# Side-chain swaps in a minibinder against acetyl esterase

The target is acetyl esterase: MLHKVFKLRELFPELAKESLESLSEARRKHIESVGKANECWAAYREPTLTAYCPDVSPEIDKTSKRISILICPGGSYEFCSFREAEPIALAFNALGYNAFVLNYSVAPVRYPQALLEVSASMALIRNKAEIFHADPQKIAVCGFSAGGHLAASLGVFWNEEFISDTLGIEKCSNKPNAMILGYPVITSGEYTHQGSMNCLLGKNAPKELVEKMSLELQVSENTPPAFIWHTFEDDCVPCENALLFANALRKKNIPFELHIFQNGGHGLSLCNKVTSKFDEQNIPHVSNWFQLCHEWLEVLFNS

The starting minibinder is: MREEARRKAREQAEEIKKEDPDADVDVYENVRGVYVDAESEEYETKDGRKAREAVFVQYNLKGNLIDSSFTEYLVD

Computed backbone of the complex, before any changes:
């Protein structure tokens, strides 16, 4: 397996202009109290893209290029969750896909830095597709919770001129070919996750910026197809987020698949023992989302 | 049904005020639950940037704590 960490600031110098180094003692203590310190994108870590690309063997057909999944973990724009990172990457590897985990910038870093980082990551994967044995036209962005907001942000904003101008990338090189959204934050309206908006924008951000971060309002004819799943029981990020986005996609005639499972709380990840801290996160029926997603990707990319 | 959620939210708000009497603390509710949203006064980071701390707490209608977050964010 090619397992390599790319330091995004080294590859994209303009990302280095946003240099934030502080993590308050109070924030560190909060992260430690929730038992997530090793998964936190603390002030001491720069943004990285970690490749998980299976080996190529002469015993296997080398003419077929792989589907690639760019993974944005959740964590309220406050940290990057391990449960929605490496376990997801390894699950996609078992399907024969490349996976890439983005440890993107979080609070106190604000919009648009994370969007620039996911854009740079997409361009990197596409431009180096030969190294990864990847098809440059079969790259999905995947995100969970706040990482779902970041993934969907790339889907609706990929063609914003400030992105290509800032990064010095070829236009369209950051375009995702598909979105995979697990219990995503989408809206900045009534059903928002306020903690994520506070982390991304600062408290009391300008009304125009808050409205821009309501991604259901930003869907266009340039938005890629989506696979979306959520649960009815999600009290943290209401399933209205998924419903609002799906409705916006439908209005723009963008293909999507939507699954609202009845049971399960927020942050289920694979919904199985591999990603479960508690027994209620192991829900066999909801875990079917991963196989449904696999089948959707095969139809989308190989038909 | 909401009374337990309201009680827990008020207790959380009082604890935040006790720790930081100058914090701006807001307790609100909707059909989804009861919320505590708090923000410190501005302070200077070690690198001379202006920042605030924010706490978000969410109780469902049954009074269960379903999420909390603590952030530091730059004020520019």
């Amino acid at each position: 397996m090619l397992h390599k960490v790319f330091k995004l600031r080294e590859l994209f110098p303009e990302l280095a202009k946003e240099s934030l180094e502080s993590l308050s003692e109070a924030r560190r203590k909060h992260i430690e109290s929730v038992g997530k310190a090793n998964e936190c994108w603390a002030a001491y870590r720069e943004p990285t893209l970690t490749a998980y690309c299976p080996d190529v063997s002469p015993e296997i057909d080398k003419t077929s290029k792989r589907i690639s999944i760019l993974i944005c973990p959740g964590g309220s724009y406050e940290f990057c969750s391990f449960r929605e990172a490496e376990p997801i990457a390894l699950a996609f590897n078992a399907l024969g896909y490349n996976a890439f985990v983005l440890n993107y910038s979080v609070a106190p870093v604000r919009y648009p830095q994370a969007l620039l980082e996911v854009s740079a990551s997409m361009a990197l994967i596409r431009n180096k597709a030969e190294i990864f044995h990847a098809d440059p036209q079969k790259i999905a962005v995947c995100g969970f919770s706040a990482g779902g907001h970041l993934a969907a942000s790339l889907g609706v904003f990929w063609n914003e001129e400030f992105i290509s101008d800032t990064l010095g990338i070829e236009k369209c090189s950051n375009k995702p070919n598909a979105m995979i959204l697990g219990y995503p934050v989408i809206t900045s309206g009534e059903y928002t996750h306020q903690g994520s908006m506070n982390c991304l924008l600062g408290k009391n951000a300008p009304k125009e910026l808050v409205e821009k971060m309501s991604l259901e309002l930003q869907v266009s004819e340039n938005t890629p197809p989506a696979f979306i799943w959520h649960t009815f029981e999600d009290d943290c990020v209401p399933c209205e987020n998924a419903l609002l986005f799906a409705n916006a996609l439908r209005k723009k005639n963008i293909p999507f698949e939507l699954h609202i499972f009845q049971n399960g709380g927020h942050g289920l990840s694979l919904c199985n023992k591999v990603t479960s801290k508690f027994d209620e996160q192991n829900i066999p029926h909801v875990s079917n989302w991963f196989q449904l997603c696999h089948e959707w990707l095969e139809v989308l990319f190989n038909s | 049904m909401r009374e337990e959620a309201r009680r827990k939210a008020r207790e959380q708000a009082e604890e935040i005020k006790k720790e930081d009497p100058d914090a701006d603390v807001d307790v609100y509710e909707n059909v989804r639950g009861v919320y505590v949203d708090a923000e410190s006064e501005e302070y200077e980071t070690k690198d001379g940037r202006k920042a605030r701390e924010a706490v978000f707490v969410q109780y469902n209608l049954k009074g269960n704590l379903i999420d909390s977050s603590f952030t530091e964010y730059l004020v520019d």

All structures and binding effects described here are computed, not measured.

## Phenylalanine for Arg32, serine for Asn60, glutamine for Ser69

The starting binder is the first reference for comparison. Its Arg32 hydrogen-bonds to the target's Glu190 backbone and rests on Pro238, its Asn60 hydrogen-bonds to Asp235, and its Ser69 grazes Glu78 and Gly195. With phenylalanine, serine and glutamine in their respective places, predicted binding is greatly diminished. No reliable pose emerges, possibly because polar contacts are lost.

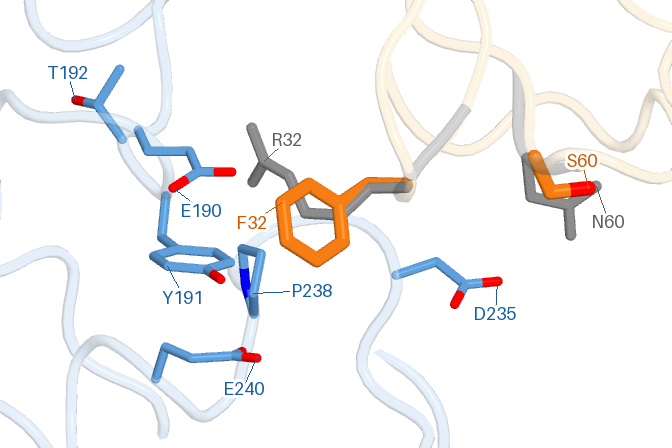
Phenylalanine and serine (orange) in place of Arg32 and Asn60 (gray), overlaid on the reference pose near target Glu190, Asp235 and Pro238 (blue). In every panel, a dashed line is a polar contact in that particular model; the text goes by what most predictions agree on, which may be fewer bonds.

## Leucine for Gln58

This design puts leucine in place of Gln58, a strand 4 residue that hydrogen-bonds to the target's Asp235 backbone. Its predicted binding is about the same as the reference's. Leucine makes no lasting contact, but binder Arg32 and Ala54 gain contacts with target Thr192 and Lys203, which may compensate. The swap is not kept.

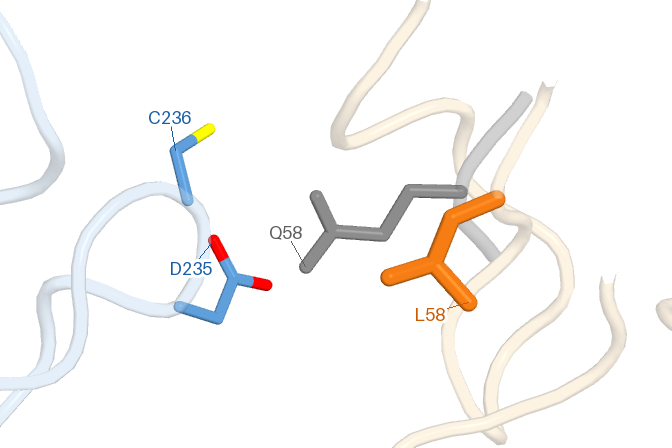
Leucine in place of Gln58, near target Asp235 and Cys236.

## Arginine for Asn30, tryptophan for Ala38, tyrosine for Gln58

Arginine and tryptophan replace strand residues Asn30 and Ala38, which brush target Glu190 and Lys203, while tyrosine replaces Gln58 beside target Asp235. The binder is now expected to bind far less readily. It finds no dependable pose; the added bulk may crowd the interface.

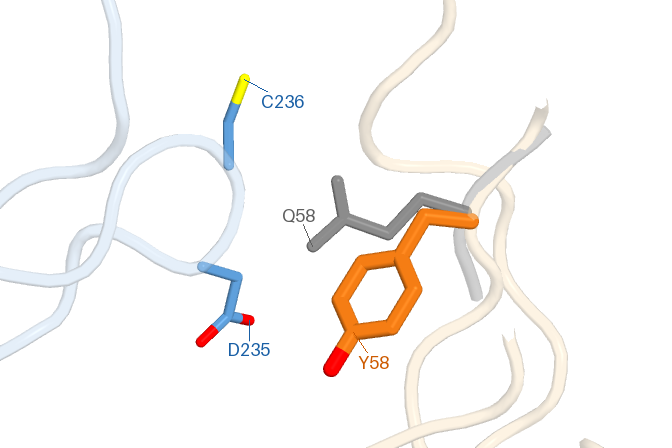
Tyrosine in place of Gln58, overlaid on the reference pose near target Asp235 and Cys236.

## Arginine for Asn64

Arginine takes the place of Asn64, a loop residue with no persistent target contact. The swap improves modelled binding, and this design becomes the reference. Arg64 forms a salt bridge with target Asp235, probably because it has the reach and positive charge that asparagine lacks.

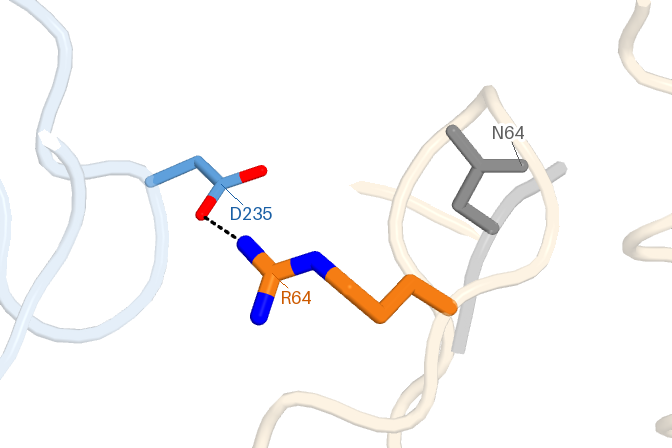
Arginine in place of Asn64, near target Asp235.

## Valine for Ile66, proline for Glu72

On binder strand 5, Ile66 lies against target Asp235 and Cys236, and the Glu72 backbone hydrogen-bonds to target Arg110. Swap in valine and proline, respectively, and the result is a stronger predicted binder and the new reference. Val66 keeps the same partners, while Pro72 settles against target Leu23, Ala26 and Arg27. Binder Thr45 and Leu74 also gain contacts with target Ser22 and Leu23. A compact nonpolar ring plausibly suits this helical surface, though neither swap is tested alone.

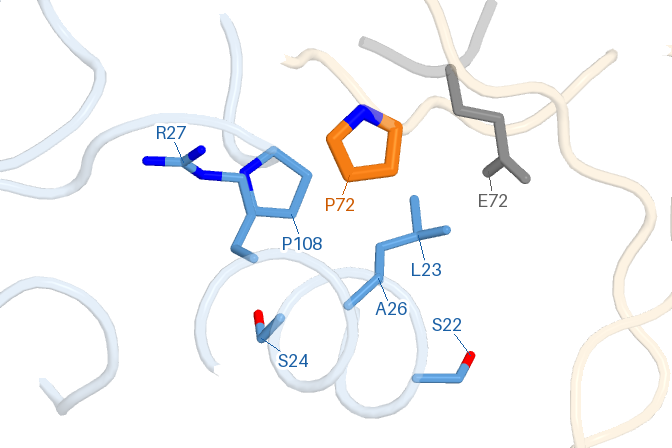
Proline in place of Glu72, near target Leu23, Ala26 and Arg27.

## Leucine for Gln12

Leucine replaces Gln12, which sits in the binder's helix and has no regular target partner. The computed verdict is sharply reduced binding. Leucine has no partner either, yet binder Pro72 loses its packing against target Leu23 and Arg27. The contacts do not explain this distant effect.

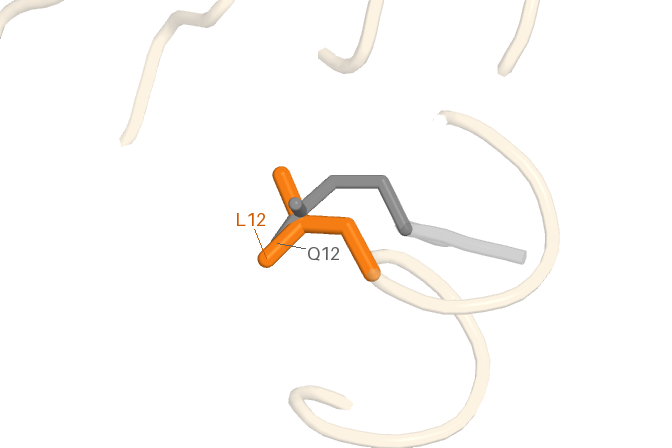
Leucine in place of Gln12, with no target residue close enough to draw.

## Tyrosine for Asp67

Binder Asp67, on strand 5, hydrogen-bonds to target His193 and to the backbone of Gln194 and Gly195. With tyrosine in its place, predicted binding is greatly diminished. Tyrosine contacts target Ser76, His193 and Gly195 and hydrogen-bonds to Glu78, but the original bonds vanish and the pose shifts. The site appears to suit a small carboxylate better than a bulky ring.

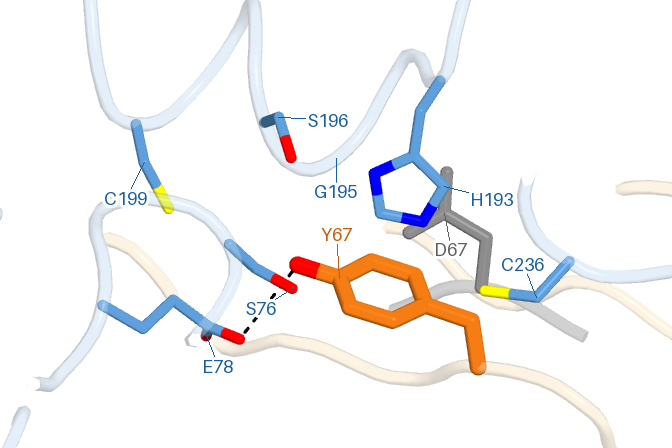
Tyrosine in place of Asp67, near target Ser76, Glu78, His193 and Gly195.

## Glutamine for Asp37, methionine for Glu53, asparagine for Ser68

Glutamine replaces Asp37, the salt-bridge partner of target Lys203. Methionine replaces Glu53, which skims target Ala26, and asparagine replaces Ser68, which skims target Glu78 and Gly195. Binding is predicted to be much looser than the reference's. No trustworthy pose results; the lost charge pair is one possible cause.

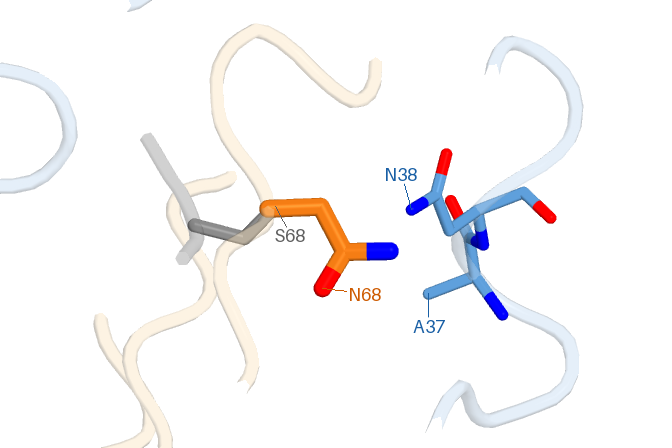
Asparagine in place of Ser68, near target Ala37 and Asn38.

## Glutamine for Asp67, threonine for Phe70

Glutamine replaces Asp67 beside target His193, and threonine replaces Phe70, which leans on target His30 and hydrogen-bonds through its backbone to Arg27. The binder is now expected to bind far less readily. Gln67 keeps the bonds to the target backbone but not that to His193, while Thr70 still touches His30 and moves its backbone bond there. Losing either the charge or the aromatic surface could be responsible.

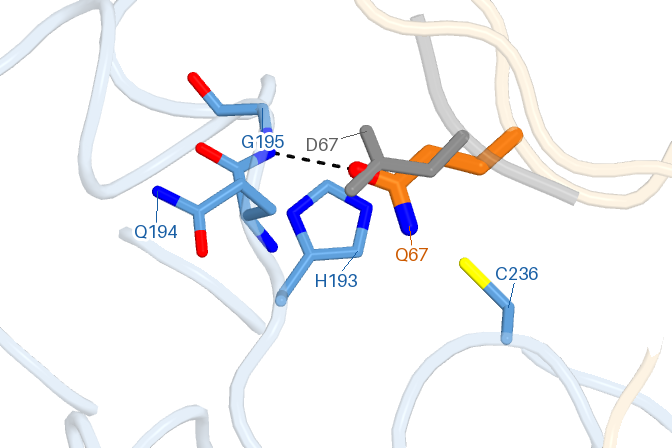
Glutamine in place of Asp67, near target His193, Gln194 and Gly195.

## Glutamine for Phe56, asparagine for Arg64

Glutamine replaces Phe56, which rests on target Gln194 from strand 4, and asparagine returns in place of Arg64, the partner of target Asp235. The pair severely impairs modelled binding, leaving no reliable pose. Earlier designs dock with Asn64, so losing the ring may add to the cost of losing the salt bridge.

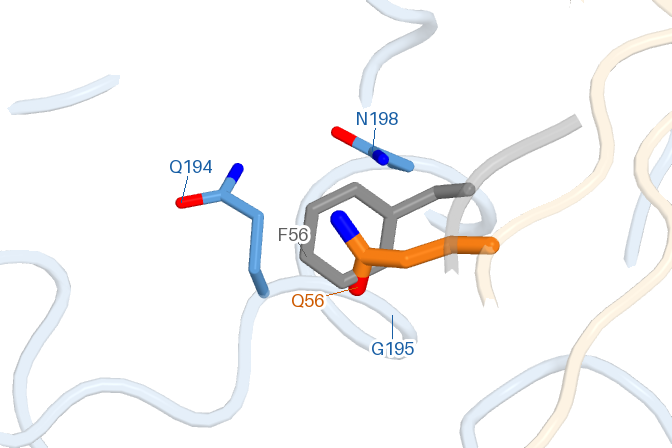
Glutamine in place of Phe56, near target Gln194, Gly195 and Asn198.

## Arginine for Phe56, methionine for Tyr73

Binder Phe56 and Tyr73 lie against target Gln194 and Lys203. Swap in arginine and methionine, respectively, and the prediction is a much weaker binder. Its placement is uncertain, perhaps because flexible chains substitute poorly for flat rings.

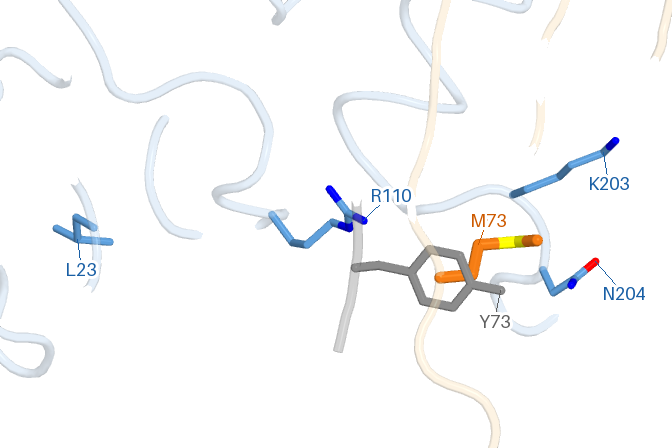
Methionine in place of Tyr73, near target Arg110 and Lys203.

## Aspartate for Glu39, tyrosine for Phe56, asparagine for Asp67

Aspartate replaces Glu39, which grazes target Lys203 and Asn204; tyrosine replaces Phe56 at target Gln194; and asparagine replaces Asp67 at target His193. The computed verdict is reduced binding. Asp39 gains a salt bridge to Lys203 and Tyr56 keeps the packing, but Asn67 loses the bond to the Gln194 backbone. A preference for aspartate at position 67 would fit every swap made there, though this design does not isolate it.

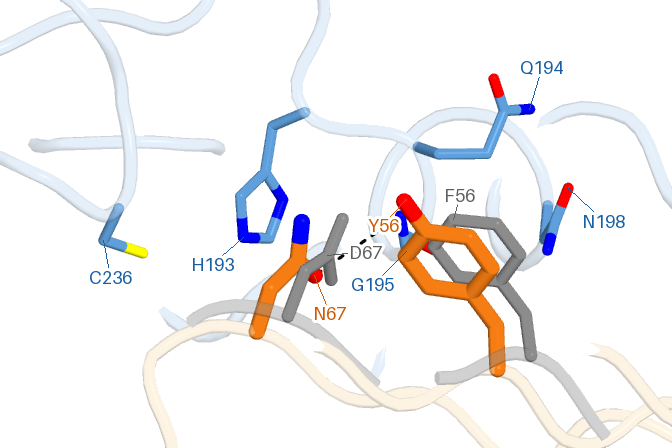
Asparagine and tyrosine in place of Asp67 and Phe56, near target His193, Gln194 and Gly195.

## Histidine for Thr45, arginine for Lys46

Binder Thr45 touches target Ser22, and the adjoining loop residue Lys46 forms a salt bridge with target Glu25. With histidine and arginine in their respective places, predicted binding is diminished. His45 adds a hydrogen bond to Ser22, but Arg46 holds no steady contact, suggesting that positive charge alone does not secure the bridge.

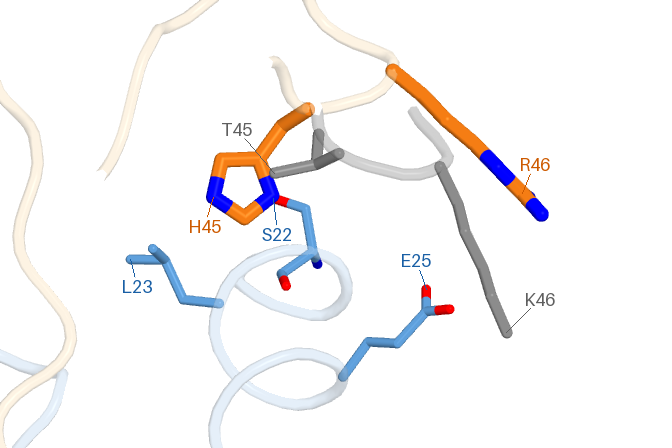
Histidine and arginine in place of Thr45 and Lys46, near target Ser22 and Glu25.

## Lysine for Asn60, tyrosine for Ser69, valine for Pro72

Lysine and tyrosine replace Asn60 and Ser69, which hydrogen-bond to target Asp235 and Asn198, and valine replaces Pro72 against target Leu23, Ala26 and Arg27. Binding is predicted to be much looser than the reference's. Without a dependable pose the cause is unclear, although tyrosine may not fit where serine meets target Gly195.

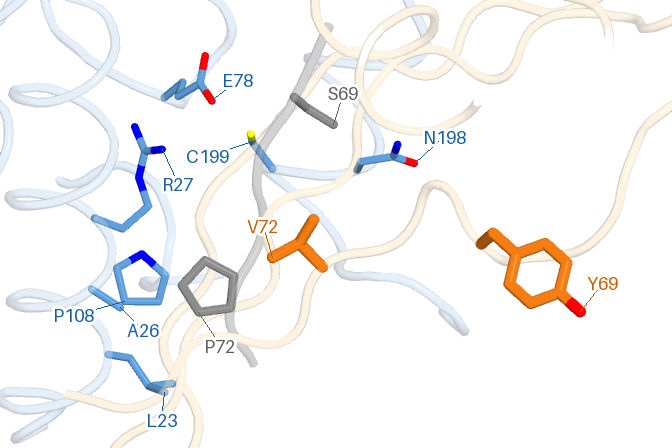
Valine and tyrosine in place of Pro72 and Ser69, overlaid on the reference pose near target Leu23, Arg27 and Asn198.

## Lysine for Val31, glycine for Glu41, aspartate for Glu53

In the binder's loops, lysine replaces Val31, which brushes target Glu190, and glycine replaces Glu41, which has no stable partner. Aspartate replaces Glu53, in faint contact with target Ala26. The binder is now expected to bind more readily and becomes the reference. Lys31 forms a salt bridge with Glu190, Gly41 stays free, and Asp53 grazes target His30. The new charge pair is a plausible contributor, but the swaps come together and other contacts change, including a new hydrogen bond from binder Thr71 to target Arg110.

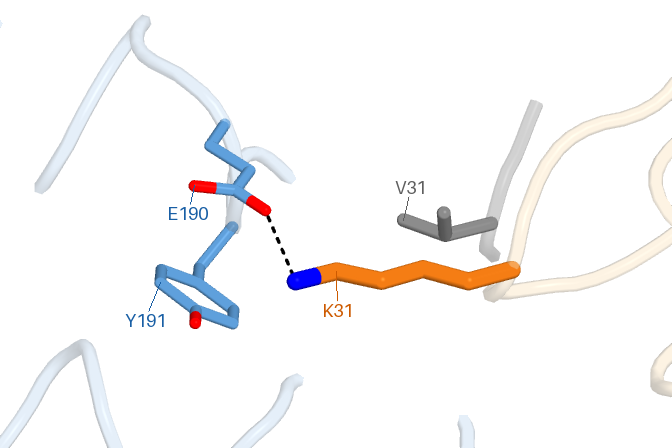
Lysine in place of Val31, near target Glu190 and Tyr191.

## Aspartate for Asn30

Aspartate replaces Asn30, a strand 1 residue with no lasting target contact in the reference. The swap leaves modelled binding about where it was and is not kept. Aspartate also finds no partner, which may explain the tolerance, although some contacts lapse elsewhere.

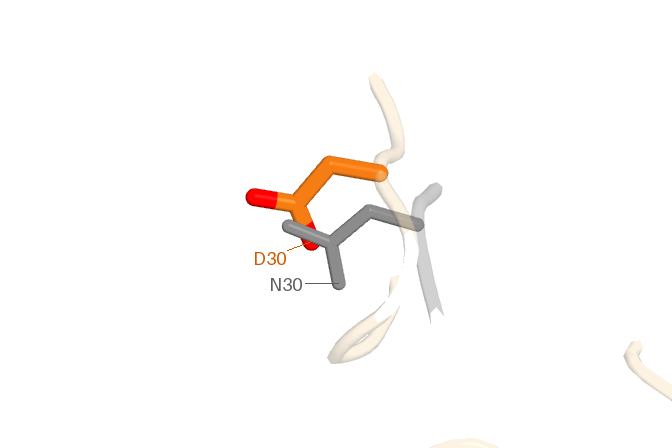
Aspartate in place of Asn30, with no target residue close enough to draw.

## The accumulated swaps

The best design, predicted to bind far better than the start, carries Lys31, Gly41, Asp53, Arg64, Val66 and Pro72: MREEARRKAREQAEEIKKEDPDADVDVYENKRGVYVDAESGEYETKDGRKARDAVFVQYNLKGRLVDSSFTPYLVD

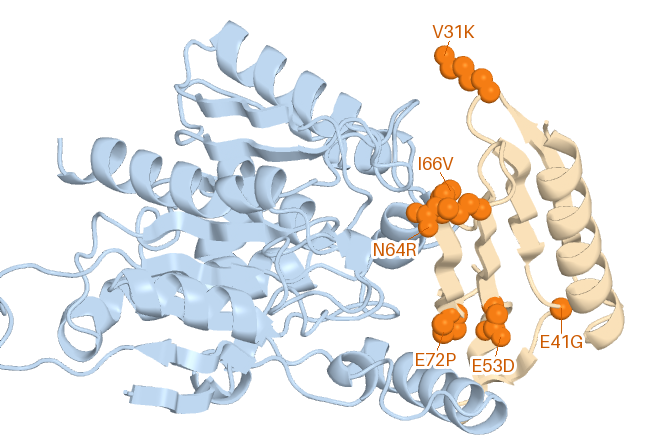
The final complex, with the target pale blue, the binder pale orange and the changed side chains as orange spheres.

The predictions favor an interface built on binder strand 5: a short acidic Asp67 against target His193, Gln194 and Gly195, a small Ser69, and a compact Pro72 against target Leu23 and Arg27. Aromatic rings at binder positions 56, 70 and 73 appear to suit target Gln194, His30 and Lys203. Around them, the models favor complementary charges, pairing binder Lys31, Asp37, Lys46 and Arg64 with target Glu190, Lys203, Glu25 and Asp235, respectively, alongside hydrogen bonds from binder Arg32 and Asn60.

Of these preferences, only Arg64 and Asp67 rest on single swaps. Within that limit, the predictions argue against replacing Asp67, removing the rings, breaking the salt bridges, or assuming that a residue outside the interface, such as binder Gln12, is free to change.